Biochemist: The target is an MmcQ/YjbR family DNA-binding protein from Actinomycetes: MATAQDVRTLALTLPRTEEALVRDQTKFRVGRIVYVALSRDERSMGFAFPREERVALIASEPEKYFMPVPSDERYNWVRVWLAPLDEDELTELVVGAWAMVVPKRLSADRLAQMEARARRDEPAAPVKEDGVGDD

The starting binder is an antibody Fv: VH: QVQLVQSGAEVKKPGASVKVSCKASGYIFKYTVINWMRQAPGQGLEWMGWINLYNDSTTYADKFQGRVTFTLDTSISTAYMELSRLRSDDTAVYYCARELVLLNNGHLRKWGQGTLVTVSS VL: DVVMTQSPLSLPVTLGQPASISCRSSQSLLDSDGNNDLHWYLQKPGQSPQLLIYLASTRAWGVPDRFSGSGSGTDFTLKISRVEAEDVGVYYCMQTFRVPFTFGQGTKLEIK

Computed backbone of the complex, before any changes:
Amino acid sequence: MATAQDVRTLALTLPRTEEALVRDQTKFRVGRIVYVALSRDERSMGFAFPREERVALIASEPEKYFMPVPSDERYNWVRVWLAPLDEDELTELVVGAWAMVVPKRLSADRLAQMEARARRDEPAAPVKEDGVGDD
Amino acid sequence: QVQLVQSGAEVKKPGASVKVSCKASGYIFKYTVINWMRQAPGQGLEWMGWINLYNDSTTYADKFQGRVTFTLDTSISTAYMELSRLRSDDTAVYYCARELVLLNNGHLRKWGQGTLVTVSS
Amino acid sequence: DVVMTQSPLSLPVTLGQPASISCRSSQSLLDSDGNNDLHWYLQKPGQSPQLLIYLASTRAWGVPDRFSGSGSGTDFTLKISRVEAEDVGVYYCMQTFRVPFTFGQGTKLEIK
Repeated sequence: MATAQDVRTLALTLPRTEEALVRDQTKFRVGRIVYVALSRDERSMGFAFPREERVALIASEPEKYFMPVPSDERYNWVRVWLAPLDEDELTELVVGAWAMVVPKRLSADRLAQMEARARRDEPAAPVKEDGVGDD
Repeated sequence: QVQLVQSGAEVKKPGASVKVSCKASGYIFKYTVINWMRQAPGQGLEWMGWINLYNDSTTYADKFQGRVTFTLDTSISTAYMELSRLRSDDTAVYYCARELVLLNNGHLRKWGQGTLVTVSS
Repeated sequence: DVVMTQSPLSLPVTLGQPASISCRSSQSLLDSDGNNDLHWYLQKPGQSPQLLIYLASTRAWGVPDRFSGSGSGTDFTLKISRVEAEDVGVYYCMQTFRVPFTFGQGTKLEIK
């Protein structure tokens, strides 16, 4: 069950993110670009999401995802209720939204670092002293 | 919520191959990695490797290198694990599980229901 | 490979009593971000594994607070403050510090 504080905690870990209060709504942005906005009652959030995929997302779970207000329909934007989200879902939505608004190099660097860590080499085996002092 | 639905049980003879499918239902976000594990009857869990959905990269545990292949069909949101040159000690339940790369820690929250593969003569 | 060793392998427990499971790794799981890449799963009879604790001590959302994880480096512990009937199953620790990812042998928890 995700809360507005979970959104804030997660978003503020992302590079270049600033929290702002704009017309009584908490927003998370990179520079001037908002990628997550909490509703005034903090029960839902809007987030950056490809407009071409928005209908499919809503159709997949229509009790959870919903259309933005008509004035926002022209943007890459969709809304979600927070309470039904688990941690993985919240992370996908918030970090995915952030990745849409930062330079592509920055998001690609983070993914490459994650894969490199998962592929860490095993520690070198202890050296066997083959033939030390072979005479 | 995303669910992982795997293909049904299979019975194979030694030397054959098996291909297990893992279909994700619901919306699939691009930063997903599918891990494959197996569990021999009455035994513990063993990691086999992963496939990354956004770039098709794969990693195989050394034990399975050369015998296992992971593939994706993104048009139907389905990952596949193919294990060749089967032997009786490959009898196991095979699991797919979802990892979210963006969490950067490898934990596996969502698991398929498992696919029993029995290898017997 | 990182070897994960669990103890005990069999854990009969009276309902309502505490339980403790140990997991030891052959090398430190503490990563460069300061996280221990160690996770705990429960496999209930006839089910797929389910995540309980990740990064050694963080409870997954929806997991009862009677479950707690602790430890760092090479020594880790899962505790259940009061065992309930639904806790029956096999508990696994898993490391994701190095490829290949490896699991402990499992600890079978039973109600006696």

How does it sit?

Structural biologist: All the structures and binding outcomes here are computed rather than measured. Numbering runs sequentially along each chain.

VH Tyr27 and Phe29 cover a hydrophobic patch around target Phe49, while CDR-H3 lies against the helices bearing target Thr91 and Leu111. VH Arg98, Arg109 and Lys110 form salt bridges along the target's acidic stretch from Asp86 to Glu92. VL Trp61 rests beside that stretch, and CDR-L3 reaches target Ala118 and Arg120.

Biochemist: I'm worried that VH leucine 103 to tyrosine with VH arginine 109 to phenylalanine might wreck binding. Should I be?

Structural biologist: No, binding is predicted to improve, and this mutant becomes the running best. In CDR-H3, Tyr103 keeps leucine's contact with target Thr91 and also reaches Leu10. Phe109 gives up salt bridges to target Glu87 and Asp88 but lies against both, while VH Arg98 picks up Asp88. Broader packing may explain the gain, though neither replacement can take sole credit.

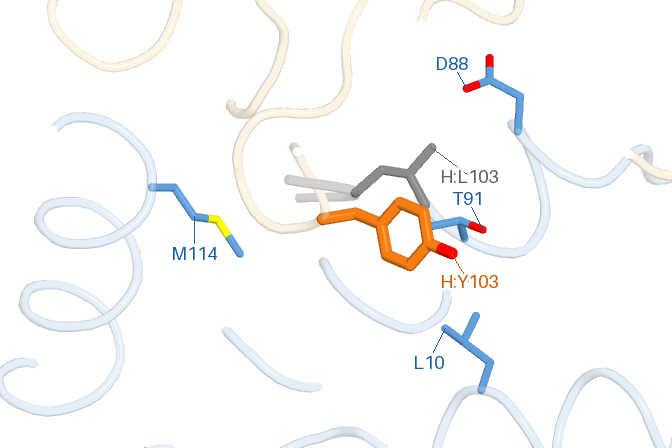
VH leucine 103 to tyrosine, with the old side chain gray, the new one orange, and target Leu10, Asp88, Thr91 and Met114 blue. These views use one predicted model apiece and draw its polar contacts as dashes; the description keeps to bonds found in a majority of the models.

Biochemist: What does VH tyrosine 27 to leucine, with VH lysine 110 to arginine, do to affinity?

Structural biologist: It sharply reduces predicted affinity. Tyr27 in CDR-H1 touches target Phe49, Ala56 and Leu57 and hydrogen-bonds to Glu53, while VH Lys110 pairs with target Asp86 and Asp88. The mutant cannot be placed reliably. Since arginine keeps the charge, I suspect the lost ring and hydroxyl, but the two effects aren't separated.

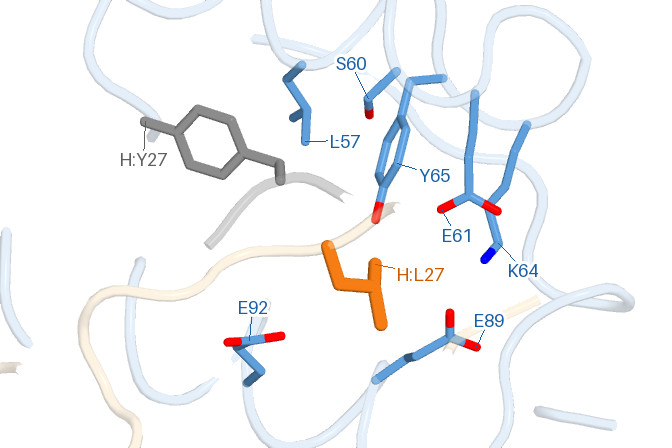
VH tyrosine 27 to leucine, overlaid on the earlier design's pose near target Leu57, Ser60, Glu61 and Tyr65.

Biochemist: Say we combine VH phenylalanine 29 to serine and VH asparagine 104 to proline. Gain, loss, or no real change?

Structural biologist: No real change is predicted, so neither is kept. Ser29 gives up the ring's contacts with target Phe49, Leu57 and Leu93 but hydrogen-bonds to Glu92. In CDR-H3, Pro104 trades a backbone hydrogen bond to target Arg117 for contact with Arg110 and Gln113. The binder shifts, and gains may offset losses.

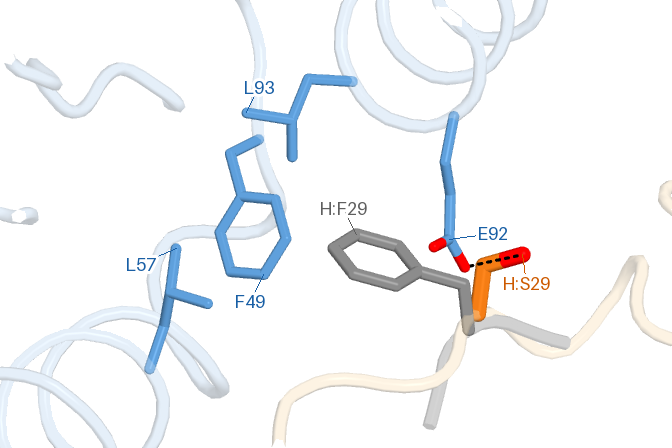
VH phenylalanine 29 to serine, with target Phe49, Leu57, Glu92 and Leu93.

Biochemist: With VL phenylalanine 97 to aspartate, is binding tightened or loosened?

Structural biologist: Greatly loosened, by the look of the prediction. Phe97 in CDR-L3 leans on target Arg120 and hydrogen-bonds to it through the backbone. Aspartate might seem a natural partner for arginine, but no dependable pose emerges. The ring may supply packing or loop support that a carboxylate cannot.

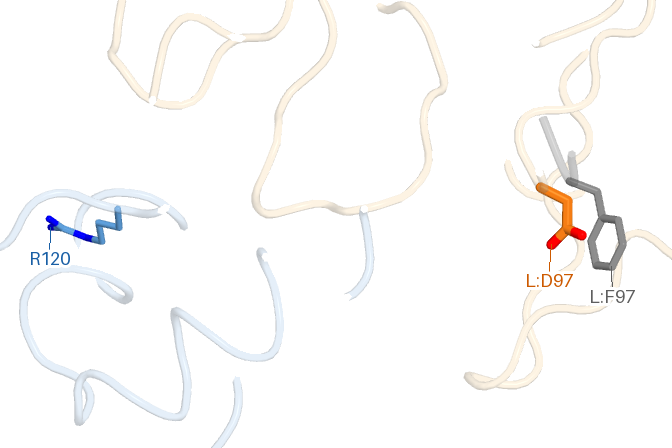
VL phenylalanine 97 to aspartate, beside target Arg120.

Biochemist: Should I worry about VL threonine 96 to aspartate?

Structural biologist: Yes, binding is predicted to worsen greatly. This CDR-L3 threonine only grazes target Arg117 and Arg120, and the mutant's placement is uncertain, so contacts don't explain it. Perhaps the loop accommodates a charge poorly here.

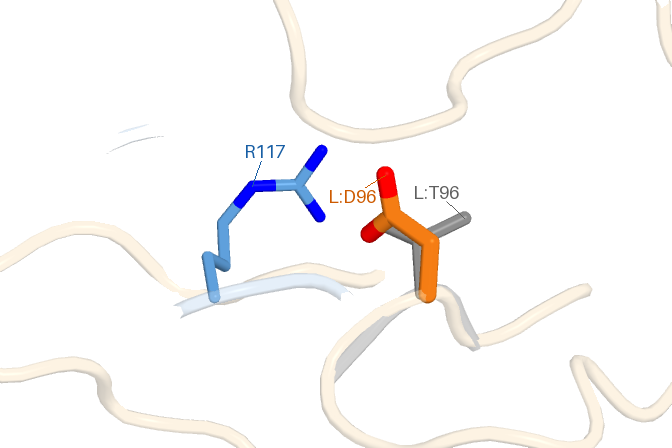
VL threonine 96 to aspartate, overlaid on the earlier design's pose beside target Arg117.

Biochemist: What happens to affinity with VH phenylalanine 29 to serine plus VH phenylalanine 109 to arginine?

Structural biologist: It is predicted to fall. Ser29 again leaves the hydrophobic patch, touching only target Glu92. Arg109 regains a salt bridge to target Glu87, but VH Lys110 loses its bridge to Asp88. Restoring the charge apparently doesn't make up for removing both rings.

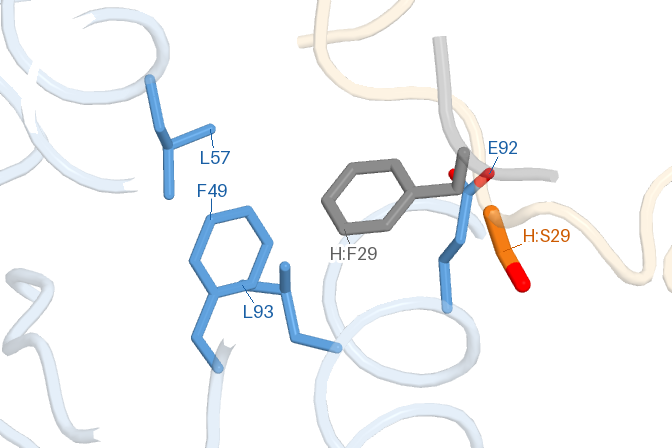
VH phenylalanine 29 to serine, among target Phe49, Leu57, Glu92 and Leu93.

Biochemist: Suppose we change VL valine 99 to isoleucine. Gain, loss, or neither?

Structural biologist: Neither, in the prediction, so valine stays. The CDR-L3 contact moves from target Ala118 to Arg119, suggesting that the extra carbon merely exchanges one contact for another.

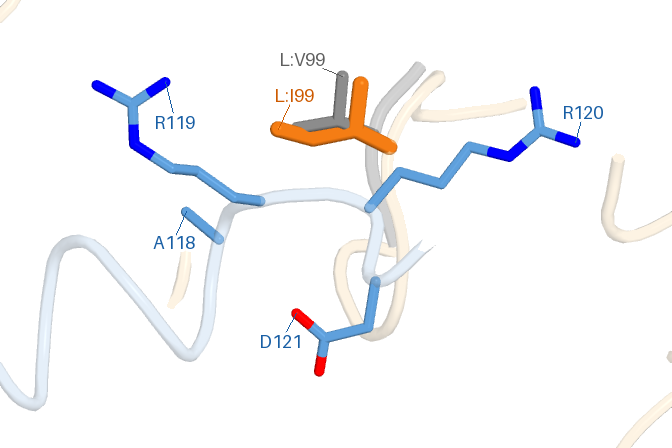
VL valine 99 to isoleucine, with target Ala118, Arg119, Arg120 and Asp121.

Biochemist: Does VL phenylalanine 101 to tyrosine tighten or loosen binding?

Structural biologist: It tightens predicted binding and joins the running best. The CDR-L3 phenylalanine only brushes target Ala118, whereas tyrosine rests against Arg117 and hydrogen-bonds to it. The hydroxyl plausibly adds a polar contact without sacrificing the ring. VL Asp33 also gains a hydrogen bond to target Gln113.

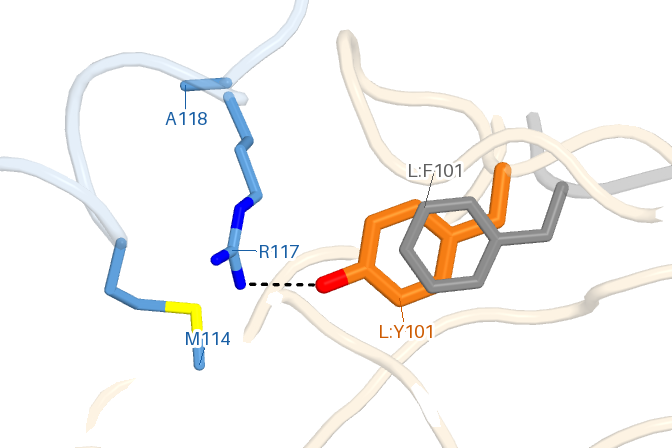
VL phenylalanine 101 to tyrosine, with target Met114, Arg117 and Ala118.

Biochemist: Could VH threonine 32 to isoleucine wreck binding?

Structural biologist: It is expected to enhance it, and is carried forward. Either residue at this CDR-H1 position scarcely reaches target Glu92, so contacts don't explain the gain. Isoleucine might support the loop from within.

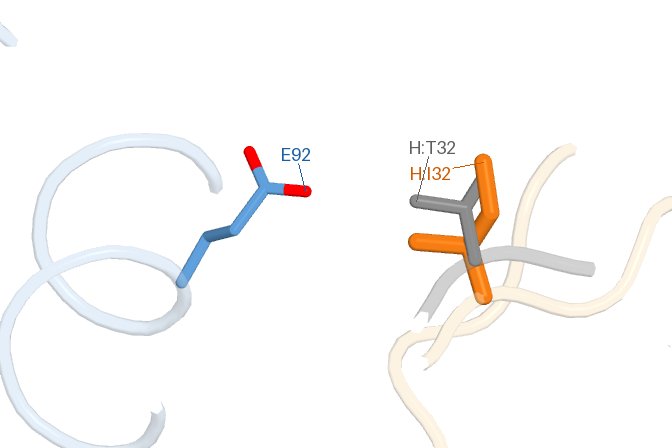
VH threonine 32 to isoleucine, near target Glu92.

Biochemist: What do VH isoleucine 32 to alanine and VL phenylalanine 97 to valine do to affinity?

Structural biologist: Together they cut predicted affinity steeply. Ala32 has no lasting target contact, and Val97 only skims target Arg117, as Phe97 does in the running best. Little direct contact disappears at either site, so the smaller side chains may leave their loops less supported. Either could be responsible.

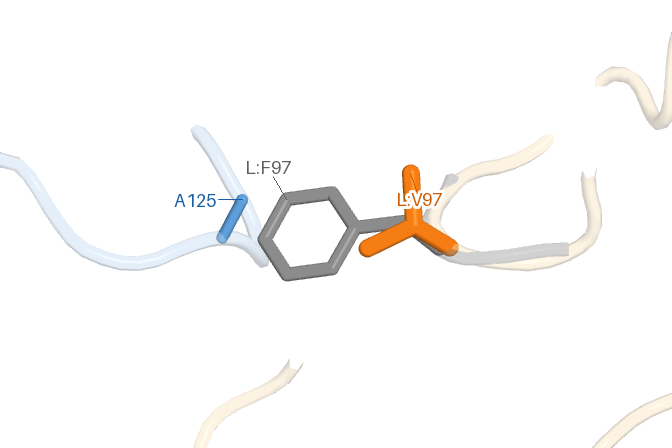
VL phenylalanine 97 to valine, with target Ala125.

Biochemist: Say we introduce VL tryptophan 61 to histidine. Gain, loss, or no real change?

Structural biologist: A large predicted loss. Trp61 in CDR-L2 spans target Ala2, Asp6, Asp86, Glu87 and Leu90. Histidine retains only the packing and backbone hydrogen bond with Glu87. Its ring seems too small to cover that surface.

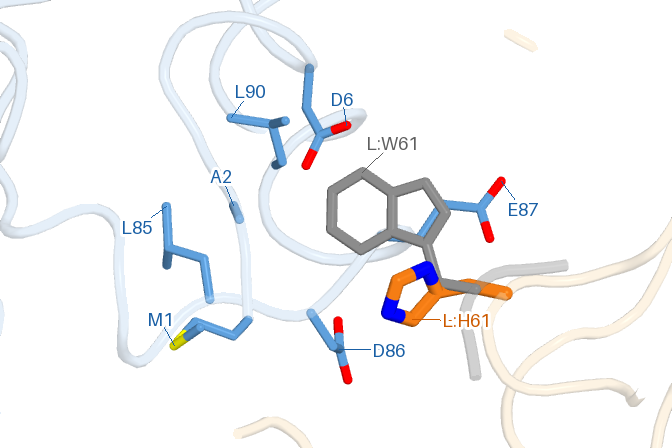
VL tryptophan 61 to histidine, with target Ala2, Asp6, Asp86, Glu87 and Leu90.

Biochemist: With VH phenylalanine 109 to asparagine, is binding tighter or looser?

Structural biologist: Much looser, as modelled. Phenylalanine lies across target Glu87 and Asp88, while asparagine engages only Asp88, albeit with a hydrogen bond. VH Tyr103 also loses target Val95. Even acidic residues offer carbon surface, and covering it appears to matter more here than the new bond.

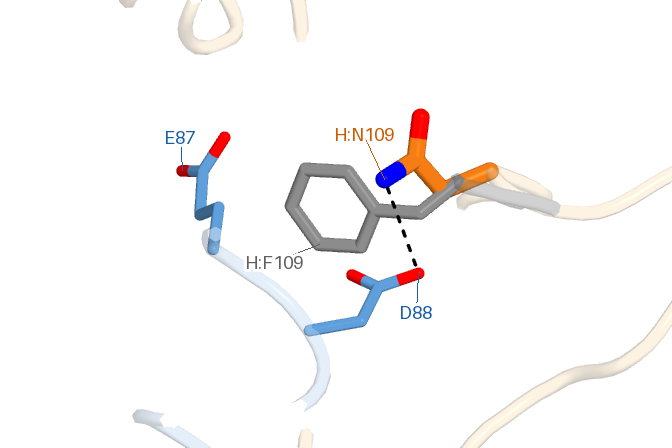
VH phenylalanine 109 to asparagine, beside target Glu87 and Asp88.

Biochemist: Should VH phenylalanine 29 to asparagine with VL threonine 96 to lysine worry me?

Structural biologist: Yes, predicted binding worsens. Asn29 loses the hydrophobic patch and hardly meets target Glu92. Lys96 makes a backbone hydrogen bond to target Arg117 but brings like charges together, although VL Asp37 gains a salt bridge to that arginine. Lost packing, repulsion or both could contribute.

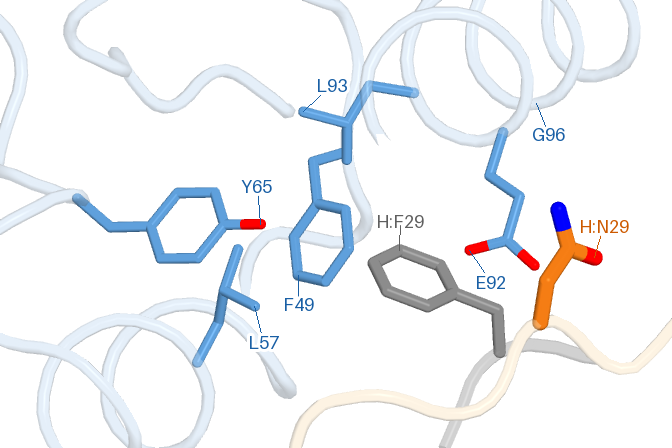
VH phenylalanine 29 to asparagine, with target Phe49, Leu57, Glu92 and Leu93.

Biochemist: How does VH asparagine 105 to aspartate affect affinity?

Structural biologist: It greatly reduces computed affinity. Both residues make only glancing contact with target Arg117. Elsewhere in CDR-H3, Tyr103 loses target Leu10 and Val95, and Phe109 loses target Glu87, suggesting an indirect effect on how this version of the loop sits.

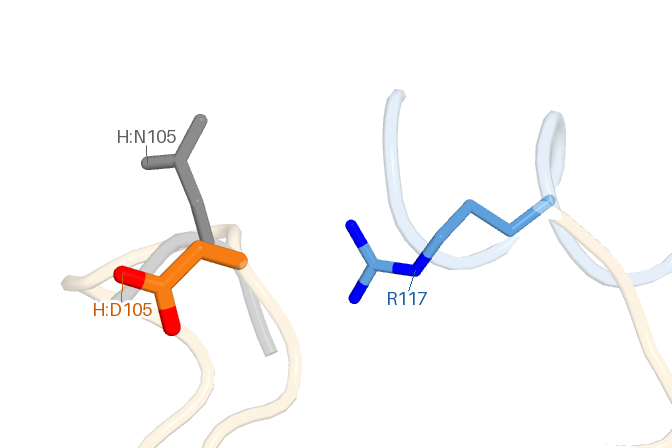
VH asparagine 105 to aspartate, near target Arg117.

Biochemist: Say we pair VH tyrosine 103 to leucine with VH asparagine 105 to aspartate. Gain, loss, or little change?

Structural biologist: Little predicted change, so the running best stands. Tyr103 touches target Leu10, Leu14, Thr91 and Val95, and leucine keeps only Thr91. Asp105 remains marginal to target Arg117, but VH Asn104 gains packing and a hydrogen bond with target Gln113. Aspartate's cost thus seems to depend on residue 103, perhaps because leucine lets the loop settle differently.

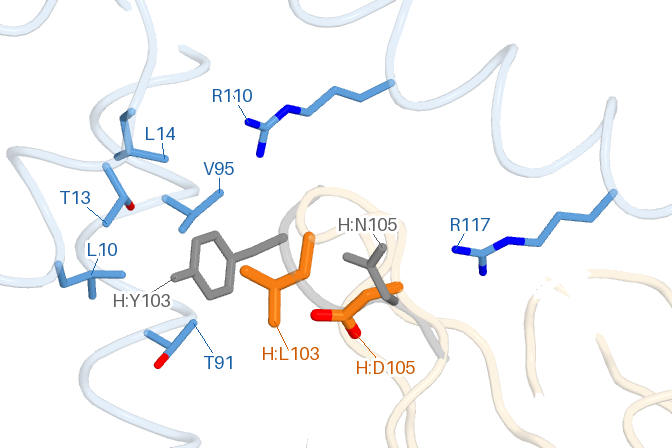
VH tyrosine 103 to leucine and asparagine 105 to aspartate, with target Leu10, Leu14, Thr91, Val95 and Arg117.

Biochemist: Is binding tightened or loosened by VH phenylalanine 109 to histidine?

Structural biologist: Loosened, going by the prediction. Histidine still lies against target Glu87 and Asp88, so the contacts give no clear reason. A smaller, more polar ring may cover them less effectively.

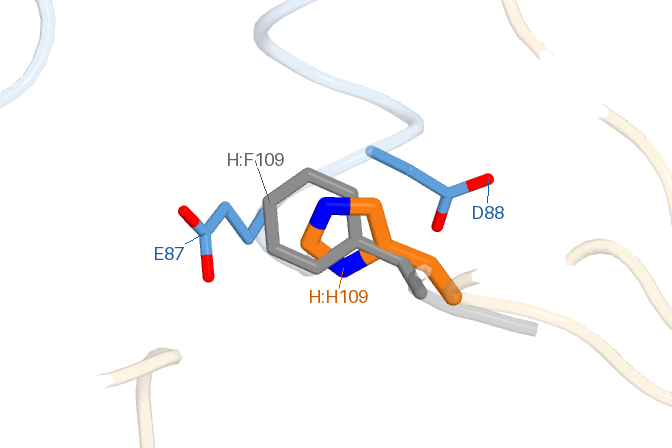
VH phenylalanine 109 to histidine, beside target Glu87 and Asp88.

Biochemist: Which design comes out best overall?

Structural biologist: The one combining VH threonine 32 to isoleucine, leucine 103 to tyrosine and arginine 109 to phenylalanine with VL phenylalanine 101 to tyrosine. It is predicted to bind far better than the start, with moderate confidence in the interface.

Its sequence is: VH: QVQLVQSGAEVKKPGASVKVSCKASGYIFKYIVINWMRQAPGQGLEWMGWINLYNDSTTYADKFQGRVTFTLDTSISTAYMELSRLRSDDTAVYYCARELVLYNNGHLFKWGQGTLVTVSS VL: DVVMTQSPLSLPVTLGQPASISCRSSQSLLDSDGNNDLHWYLQKPGQSPQLLIYLASTRAWGVPDRFSGSGSGTDFTLKISRVEAEDVGVYYCMQTFRVPYTFGQGTKLEIK

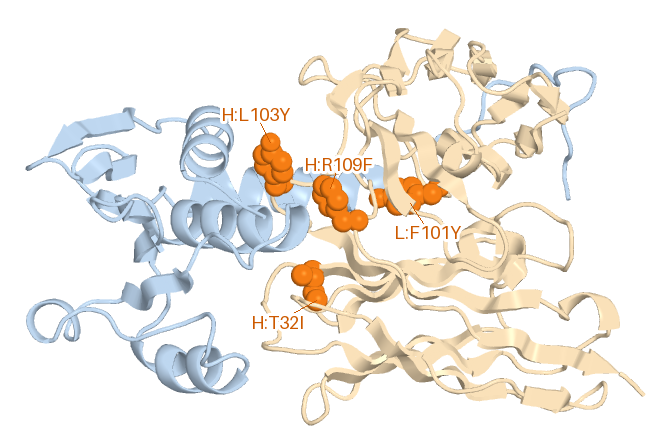
The whole final complex, with the target pale blue, the binder pale orange, and side chains that differ from the start as orange spheres.

Biochemist: So what does this target want from a binder?

Structural biologist: The predictions favor broad aromatics around target Glu87, namely VL Trp61 and VH Phe109, with VH Arg98 and Lys110 supplying nearby salt bridges. They favor a hydrogen-bonding ring at VL 101 for target Arg117, and isoleucine at VH 32. VH Tyr27 and Phe29 cover the target's Phe49 patch, and VH Tyr103 reaches target Leu10 and Val95. None of those three is tested alone, and the latter two can be replaced alongside certain other changes.

The predictions disfavor smaller polar residues at VL 61 and VH 109, aspartate at VL 96 or 97, and aspartate at VH 105 when Tyr103 is present. A nearby opposite charge on the target is not reason enough to add a charged side chain.